Client: What is the target, and where does the binder sit?

Consultant: It is an acyl carrier protein from Actinomycetaceae. The site is mostly helical, with an adjoining loop, and offers both hydrophobic and acidic side chains.

Client: Here is the target sequence: MGTIGDLLGDALGQALASNSDAAPVEAIEGAREQRAEERAEHVRQVVQDALVSNASVVPENIDDACLLSALDLDTLSLYAAVSAIEHELAITIPDAVVTQWVAIGDIASSVGELVQ

And the starting design, a 63-residue minibinder: PSEQERRDMKAFVAEFRPIAARLLAKIRRMEADGKADQRELRRDQKKYGQLQTYIAKRLAALQ

Here is the predicted structure of the unmutated complex.
């Protein structure tokens, strides 16, 4: 007896195999760009969730320009967030990198480079 | 990791162990109080777990 997961796995595998030989260069570049955007969005979501979960103050708008100081994170809260990010994304962030962060965009950039 | 990265890991772990101990003591006091704010307690318990994971990961890398 097959499951829905089995059927979806087969269809996805067949679709990818069928498209790889016939895809024009523009379509391949578009698909690669879309996957990169999805990874970047996932990274941003994980980073944002970890910071908000540990922040004393949550600004109304959290964007890349938002300063870490605006979240009023003590050292413990910052490194709890680091641990959460590392766990969720299966990465290790060098401690020297953490100390250089100023704004949320710095975190998203650093983490994005570490994600495979 | 590089020799500098190992030195940094050791320094950070040494700094965070007493912080983790104080957080645990705070958690134990809130648990014993019976009237502690449950939202704060769960938040601190989560932070403690995350900090212990951070420390354990660095200690394992230093082996």
């Amino acid at each position: 007896m097959g499951t829905i997961g089995d059927l979806l796995g087969d269809a996805l595998g067949q679709a990818l195999a069928s498209n790889s030989d016939a895809a024009p260069v523009e379509a391949i570049e578009g698909a690669r760009e879309q996957r990169a955007e999805e990874r970047a969005e996932h990274v941003r979501q994980v980073v944002q969730d970890a910071l908000v979960s540990n922040a004393s103050v949550v600004p109304e708008n959290i964007d890349d320009a938002c300063l870490l100081s605006a979240l009023d994170l003590d050292t413990l809260s910052l490194y709890a967030a680091v641990s959460a990010i590392e766990h969720e994304l299966a990465i290790t962030i060098p401690d020297a990198v953490v100390t250089q962060w100023v704004a949320i965009g710095d975190i998203a950039s650093s983490v994005g480079e570490l994600v495979q | 990791p590089s020799e500098q990265e190992r030195r940094d890991m050791k320094a950070f772990v040494a700094e965070f162990r007493p912080i983790a101990a104080r957080l645990l003591a705070k958690i134990r006091r809130m648990e014993a109080d019976g009237k502690a704010d449950q939202r704060e307690l769960r938040r601190d318990q989560k932070k403690y777990g995350q900090l212990q994971t951070y420390i354990a990961k660095r200690l394992a890398a230093l082996q």

What are the outcomes based on?

Consultant: Every binding verdict, like every structure, comes from prediction rather than measurement. Each step is compared with the incumbent, the best design so far.

Client: The first step makes two binder substitutions, Phe12→Tyr in helix 1 and Arg58→His in helix 2. What happens?

Consultant: Computed binding goes down sharply. Phe12 rests against the target's Asp95, while Arg58 forms salt bridges with target Glu86 and Asp95 and hydrogen-bonds to the Ile93 backbone. The variant cannot be placed reliably. Losing the positive charge may matter, but this step cannot separate the substitutions.

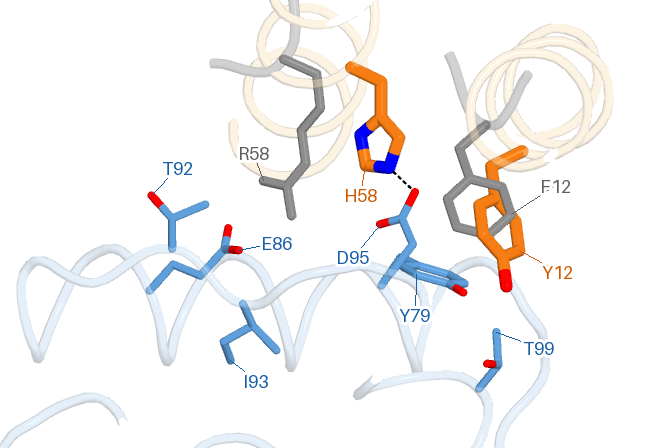
Phe12→Tyr and Arg58→His, with old side chains gray, new ones orange, and target residues, including Glu86 and Asp95, blue. Each close-up shows one of several predicted models, with close polar atoms joined by dashes; the discussion ignores those that don't recur across predictions.

Client: What about Thr53→Asn, in helix 2?

Consultant: Predicted binding is essentially unchanged. Either side chain only grazes the target's Ser83, so little seems to be at stake. The starting design stays.

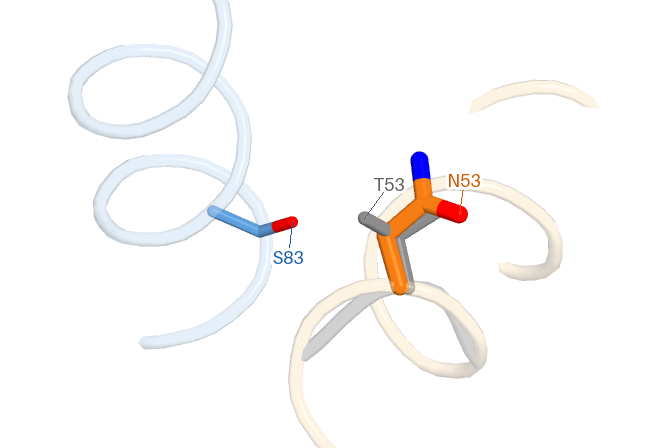
Thr53→Asn beside target Ser83.

Client: And Phe16→Glu, in helix 1?

Consultant: That is expected to hurt. Phe16 lies against the target's Thr75 and Tyr79, and with glutamate no dependable arrangement emerges. A charged group is probably a poor replacement for a ring covering that surface.

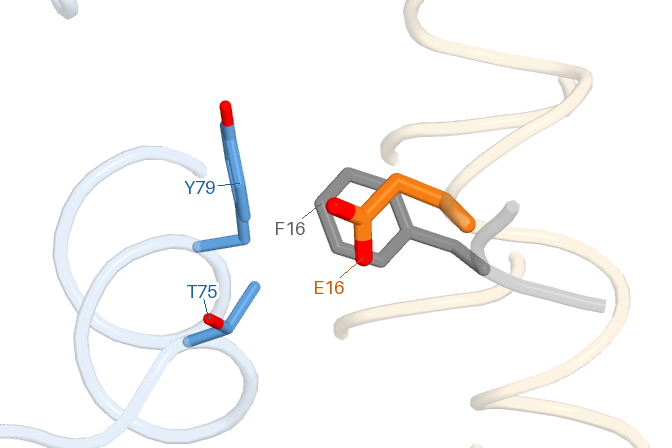
Phe16→Glu with target Thr75 and Tyr79.

Client: Further along that helix, Ile19→Met?

Consultant: The predicted effect is positive. Isoleucine contacts the target's Leu76, and methionine keeps that contact while also reaching Thr75. Its longer, flexible side chain may settle better against this patch. The Met19 design becomes the incumbent.

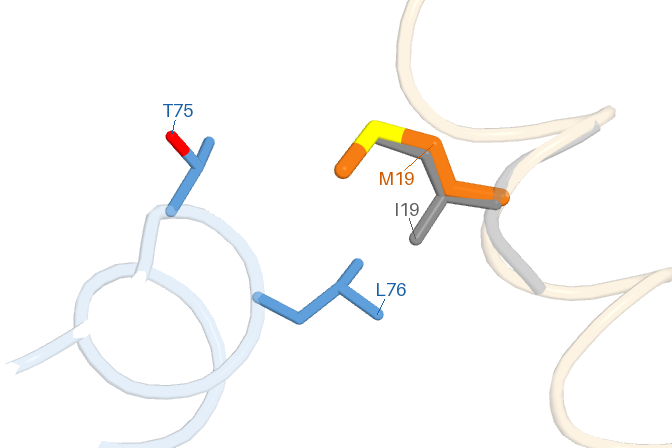
Ile19→Met with target Thr75 and Leu76.

Client: How does Tyr54→His fare, in helix 2?

Consultant: It is predicted to impair binding severely. Tyr54 nestles against the target's Tyr79 and Val82 and hydrogen-bonds to Asp95. The variant's placement is uncertain, but the smaller, more polar histidine probably cannot supply the same packing and reach.

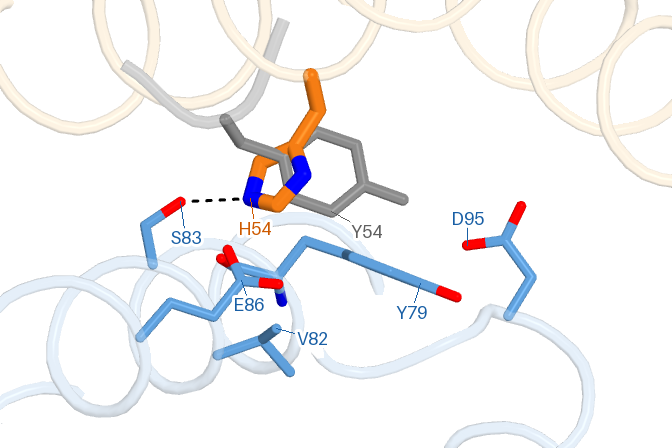
Tyr54→His among target Tyr79, Val82 and Asp95.

Client: One turn earlier, Gln50→Val?

Consultant: Computed binding goes down steeply. Gln50 sits against the target's Ala80 and has a backbone hydrogen bond with Ser83. Valine leaves no trustworthy model of the complex. Being short, branched and nonpolar, it may lack the reach and polarity this spot favors.

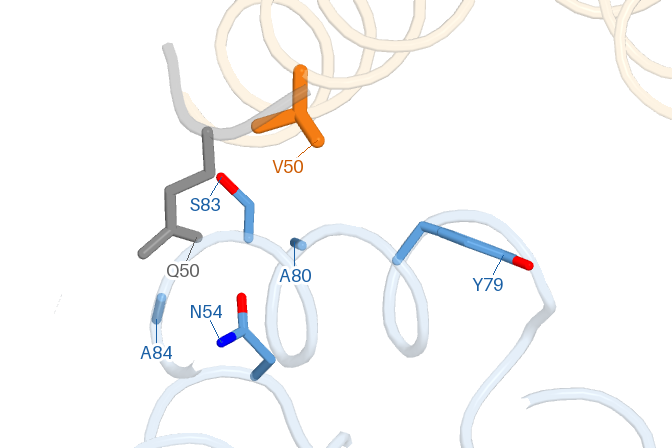
Gln50→Val near target Asn54, Ala80 and Ser83.

Client: What if Tyr54→Thr and Arg58→Asp come together?

Consultant: The predicted effect is strongly negative, and the binder finds no clear position. The pair removes the ring lying on target Tyr79 and Val82 and reverses the charge facing Glu86 and Asp95. Lost packing and repulsion are both plausible, though their shares are unknown.

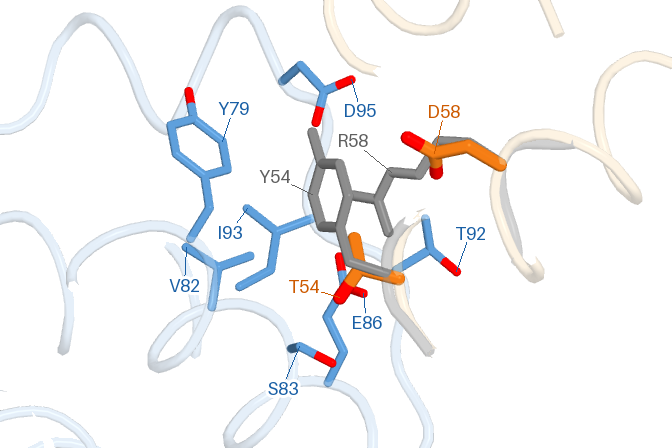
Tyr54→Thr and Arg58→Asp laid onto the earlier design's pose, with target Tyr79, Val82, Glu86 and Asp95.

Client: And Lys47→Asn, also in helix 2?

Consultant: It is expected to hurt a great deal. In the incumbent, Lys47 leans on the target's Ser77 and hydrogen-bonds to it. Asparagine can form hydrogen bonds too, but may be too short here; its contacts cannot be read with confidence.

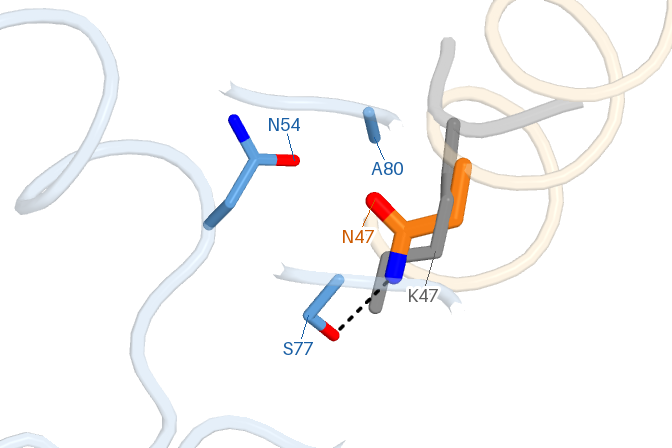
Lys47→Asn with target Asn54, Ser77 and Ala80.

Client: What does Lys57→Thr do, later in that helix?

Consultant: Computed binding goes down. Lys57 makes a salt bridge with the target's Glu86, hydrogen-bonds to the Ile91 backbone and to Thr92, and lies along Thr92. Threonine merely brushes Thr92, which suggests that engaging this loop takes length and positive charge.

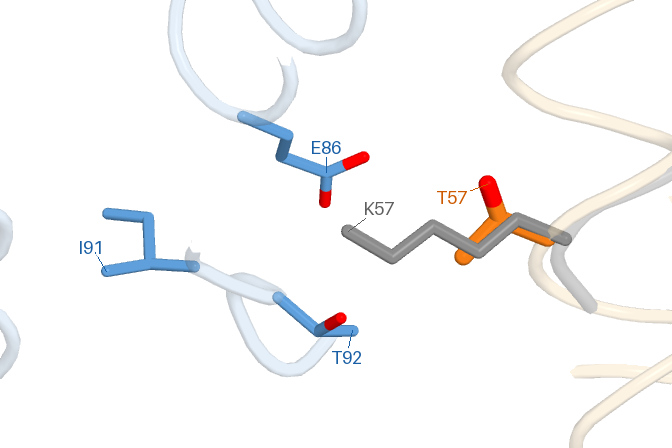
Lys57→Thr beside target Glu86, Ile91 and Thr92.

Client: The next step pairs Leu51→Val with Ala61→Met, both in helix 2.

Consultant: Computed binding goes up markedly. Leu51 contacts the target's Leu76, Tyr79 and Ala80, and valine retains Leu76 and Ala80. Ala61 has no lasting contact, whereas methionine reaches target Thr92. Added loop packing or an easier fit at position 51 could be responsible, but neither substitution is tested alone. Both join Met19 in the incumbent.

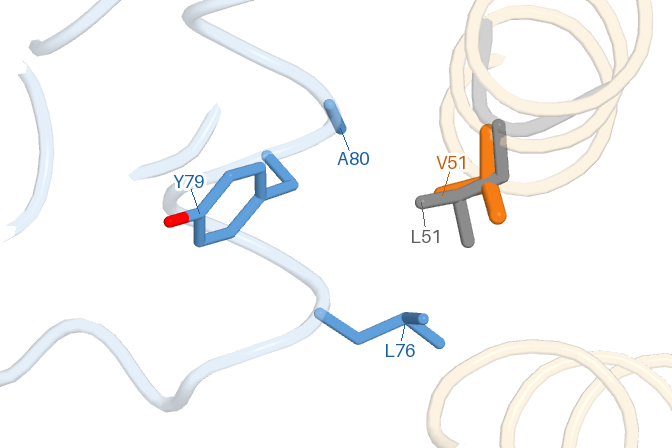
Leu51→Val with target Leu76, Tyr79 and Ala80.

Client: Then Gln50→Ser with Val51→Trp?

Consultant: Together they are predicted to impair binding greatly. Gln50 now hydrogen-bonds to target Asn54 besides contacting Ala80 and Ser83, and Val51 fits against Leu76 and Ala80. No convincing complex emerges for the variant. Serine may fall short, tryptophan may crowd the target's helix, or both.

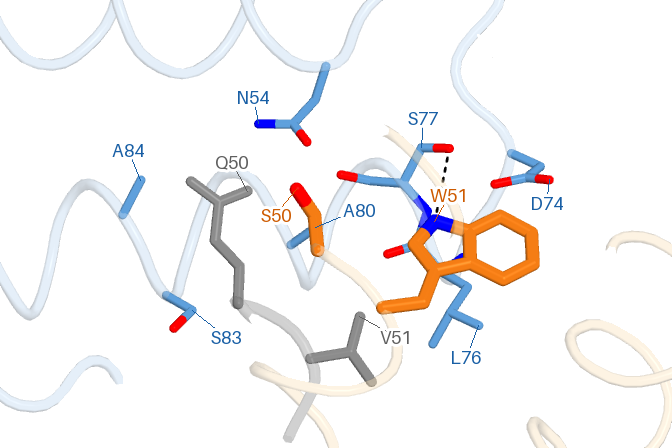
Gln50→Ser and Val51→Trp near target Asn54, Leu76, Ala80 and Ser83.

Client: What about Arg58→Tyr alone?

Consultant: The predicted effect is large and negative. Tyrosine has no positive charge to replace arginine's salt bridges with target Glu86 and Asp95, and the binder's position becomes doubtful. This acidic patch seems to need a cationic partner.

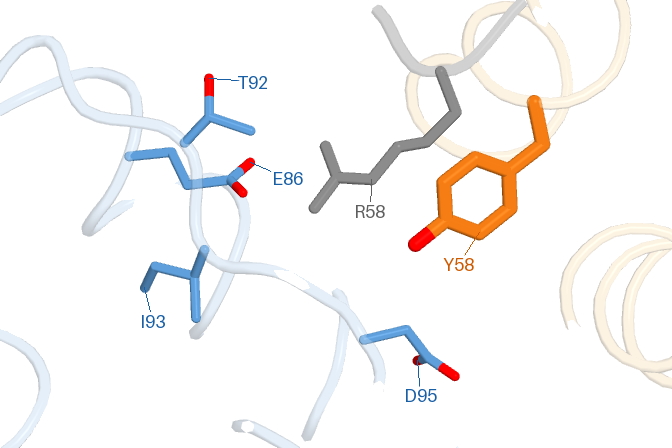
Arg58→Tyr with target Glu86, Ile93 and Asp95.

Client: And Phe12→Arg combined with Arg58→His?

Consultant: Computed binding stays about level, so the incumbent holds. Phe12 touches the target's Tyr79, Asp95 and Thr99; Arg12 lies against Tyr79, hydrogen-bonds to it and forms a salt bridge with Asp95. His58 gives up arginine's bonds and only skims target Glu86. A gain at position 12 may be offsetting a loss at 58.

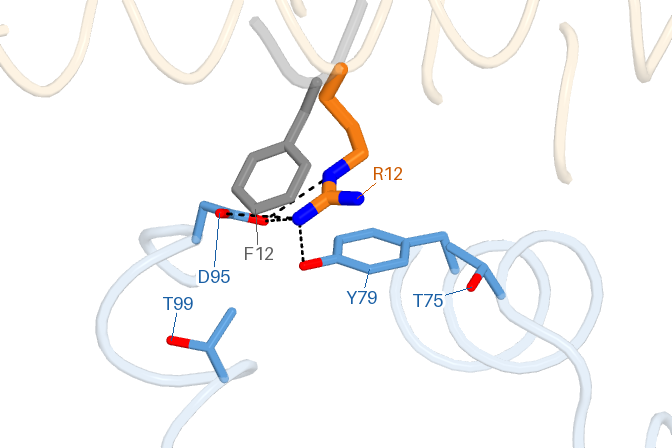
Phe12→Arg among target Tyr79, Asp95 and Thr99.

Client: How about Met19→Glu?

Consultant: That is predicted to impair binding. Both residues lie against the target's Leu76, so the contacts alone do not explain it. Placing a charge against leucine probably carries a cost in shedding water.

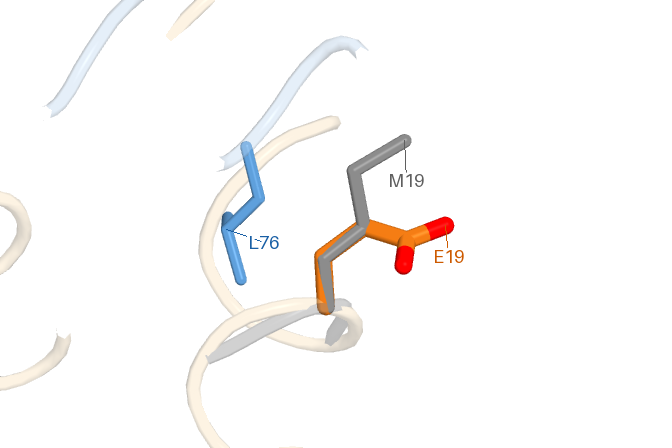
Met19→Glu beside target Leu76.

Client: Earlier in helix 1, Met9→Phe?

Consultant: Computed binding goes down by a wide margin. Either residue scarcely meets the target's Asp95, so the contacts offer no explanation. The rigid ring might disturb the binder's own packing, but that is conjecture.

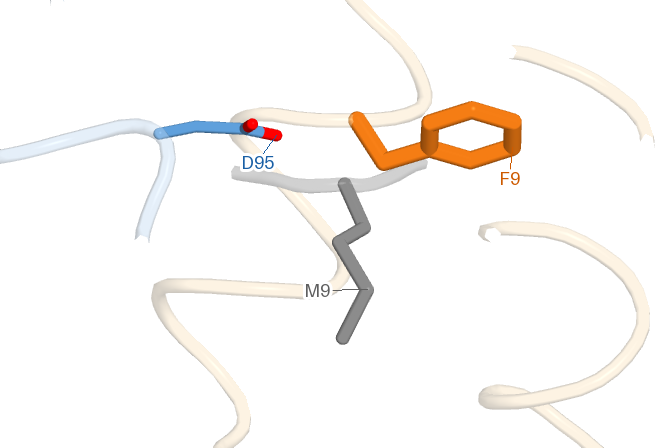
Met9→Phe near target Asp95.

Client: And Phe12→Arg with Arg58 left in place?

Consultant: It is predicted to improve binding, and becomes the incumbent. Arg12 keeps phenylalanine's packing against target Tyr79 and Asp95, loses Thr99, and adds a hydrogen bond to Tyr79 and a salt bridge with Asp95.

Elsewhere, the binder's Phe16 gains contact with target Leu76 as Leu23 loses it. Target Asp95 gives up its bonds to binder Tyr54 and Arg58, and the binder's like-charged Asp8 moves against it. Arginine's new bonds apparently outweigh these costs. Since the same substitution only breaks even alongside His58, Arg58 still seems to contribute.

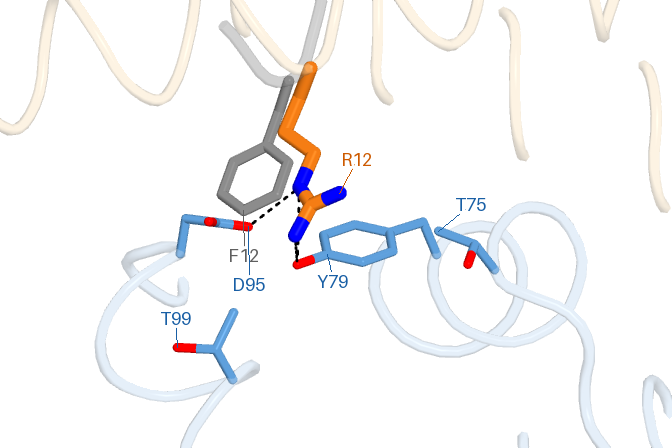
Phe12→Arg with target Thr75, Tyr79, Asp95 and Thr99.

Client: Which design ranks best overall?

Consultant: The one carrying Phe12→Arg, Ile19→Met, Leu51→Val and Ala61→Met. Its predicted binding is far better than the start's, and its interface is modelled with confidence.

Its sequence is: PSEQERRDMKARVAEFRPMAARLLAKIRRMEADGKADQRELRRDQKKYGQVQTYIAKRLAMLQ

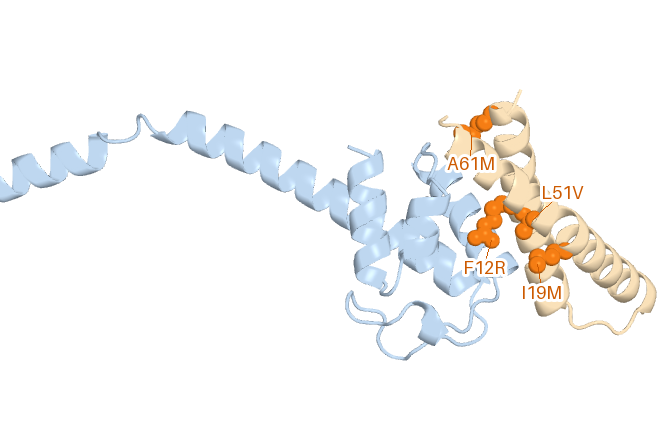
The whole final complex, with the target pale blue, the binder pale orange, and side chains that differ from the start as orange spheres.

Client: So what does this target want from a binder?

Consultant: The predictions favor hydrophobic cover for the target's helix from Thr75 to Val82. On the binder, that means aromatic rings at 16 and 54 and methionine at 19. Compact Val51 on that helix and Met61 on the target's Thr92 are favored as a pair.

They also favor long, positive side chains facing the acids: binder Arg12 at target Asp95, and binder Lys57 and Arg58 at target Glu86 and the neighboring loop backbone. The binder's Lys47 and Gln50 supply polar reach toward target Ser77, Asn54 and Ser83.

They argue against acidic residues at binder positions 16 and 19, shorter side chains at 47, 50, 54 and 57, and giving up arginine at 58. Phenylalanine at 9 is also disfavored, as is tryptophan at 51 when paired with serine at 50.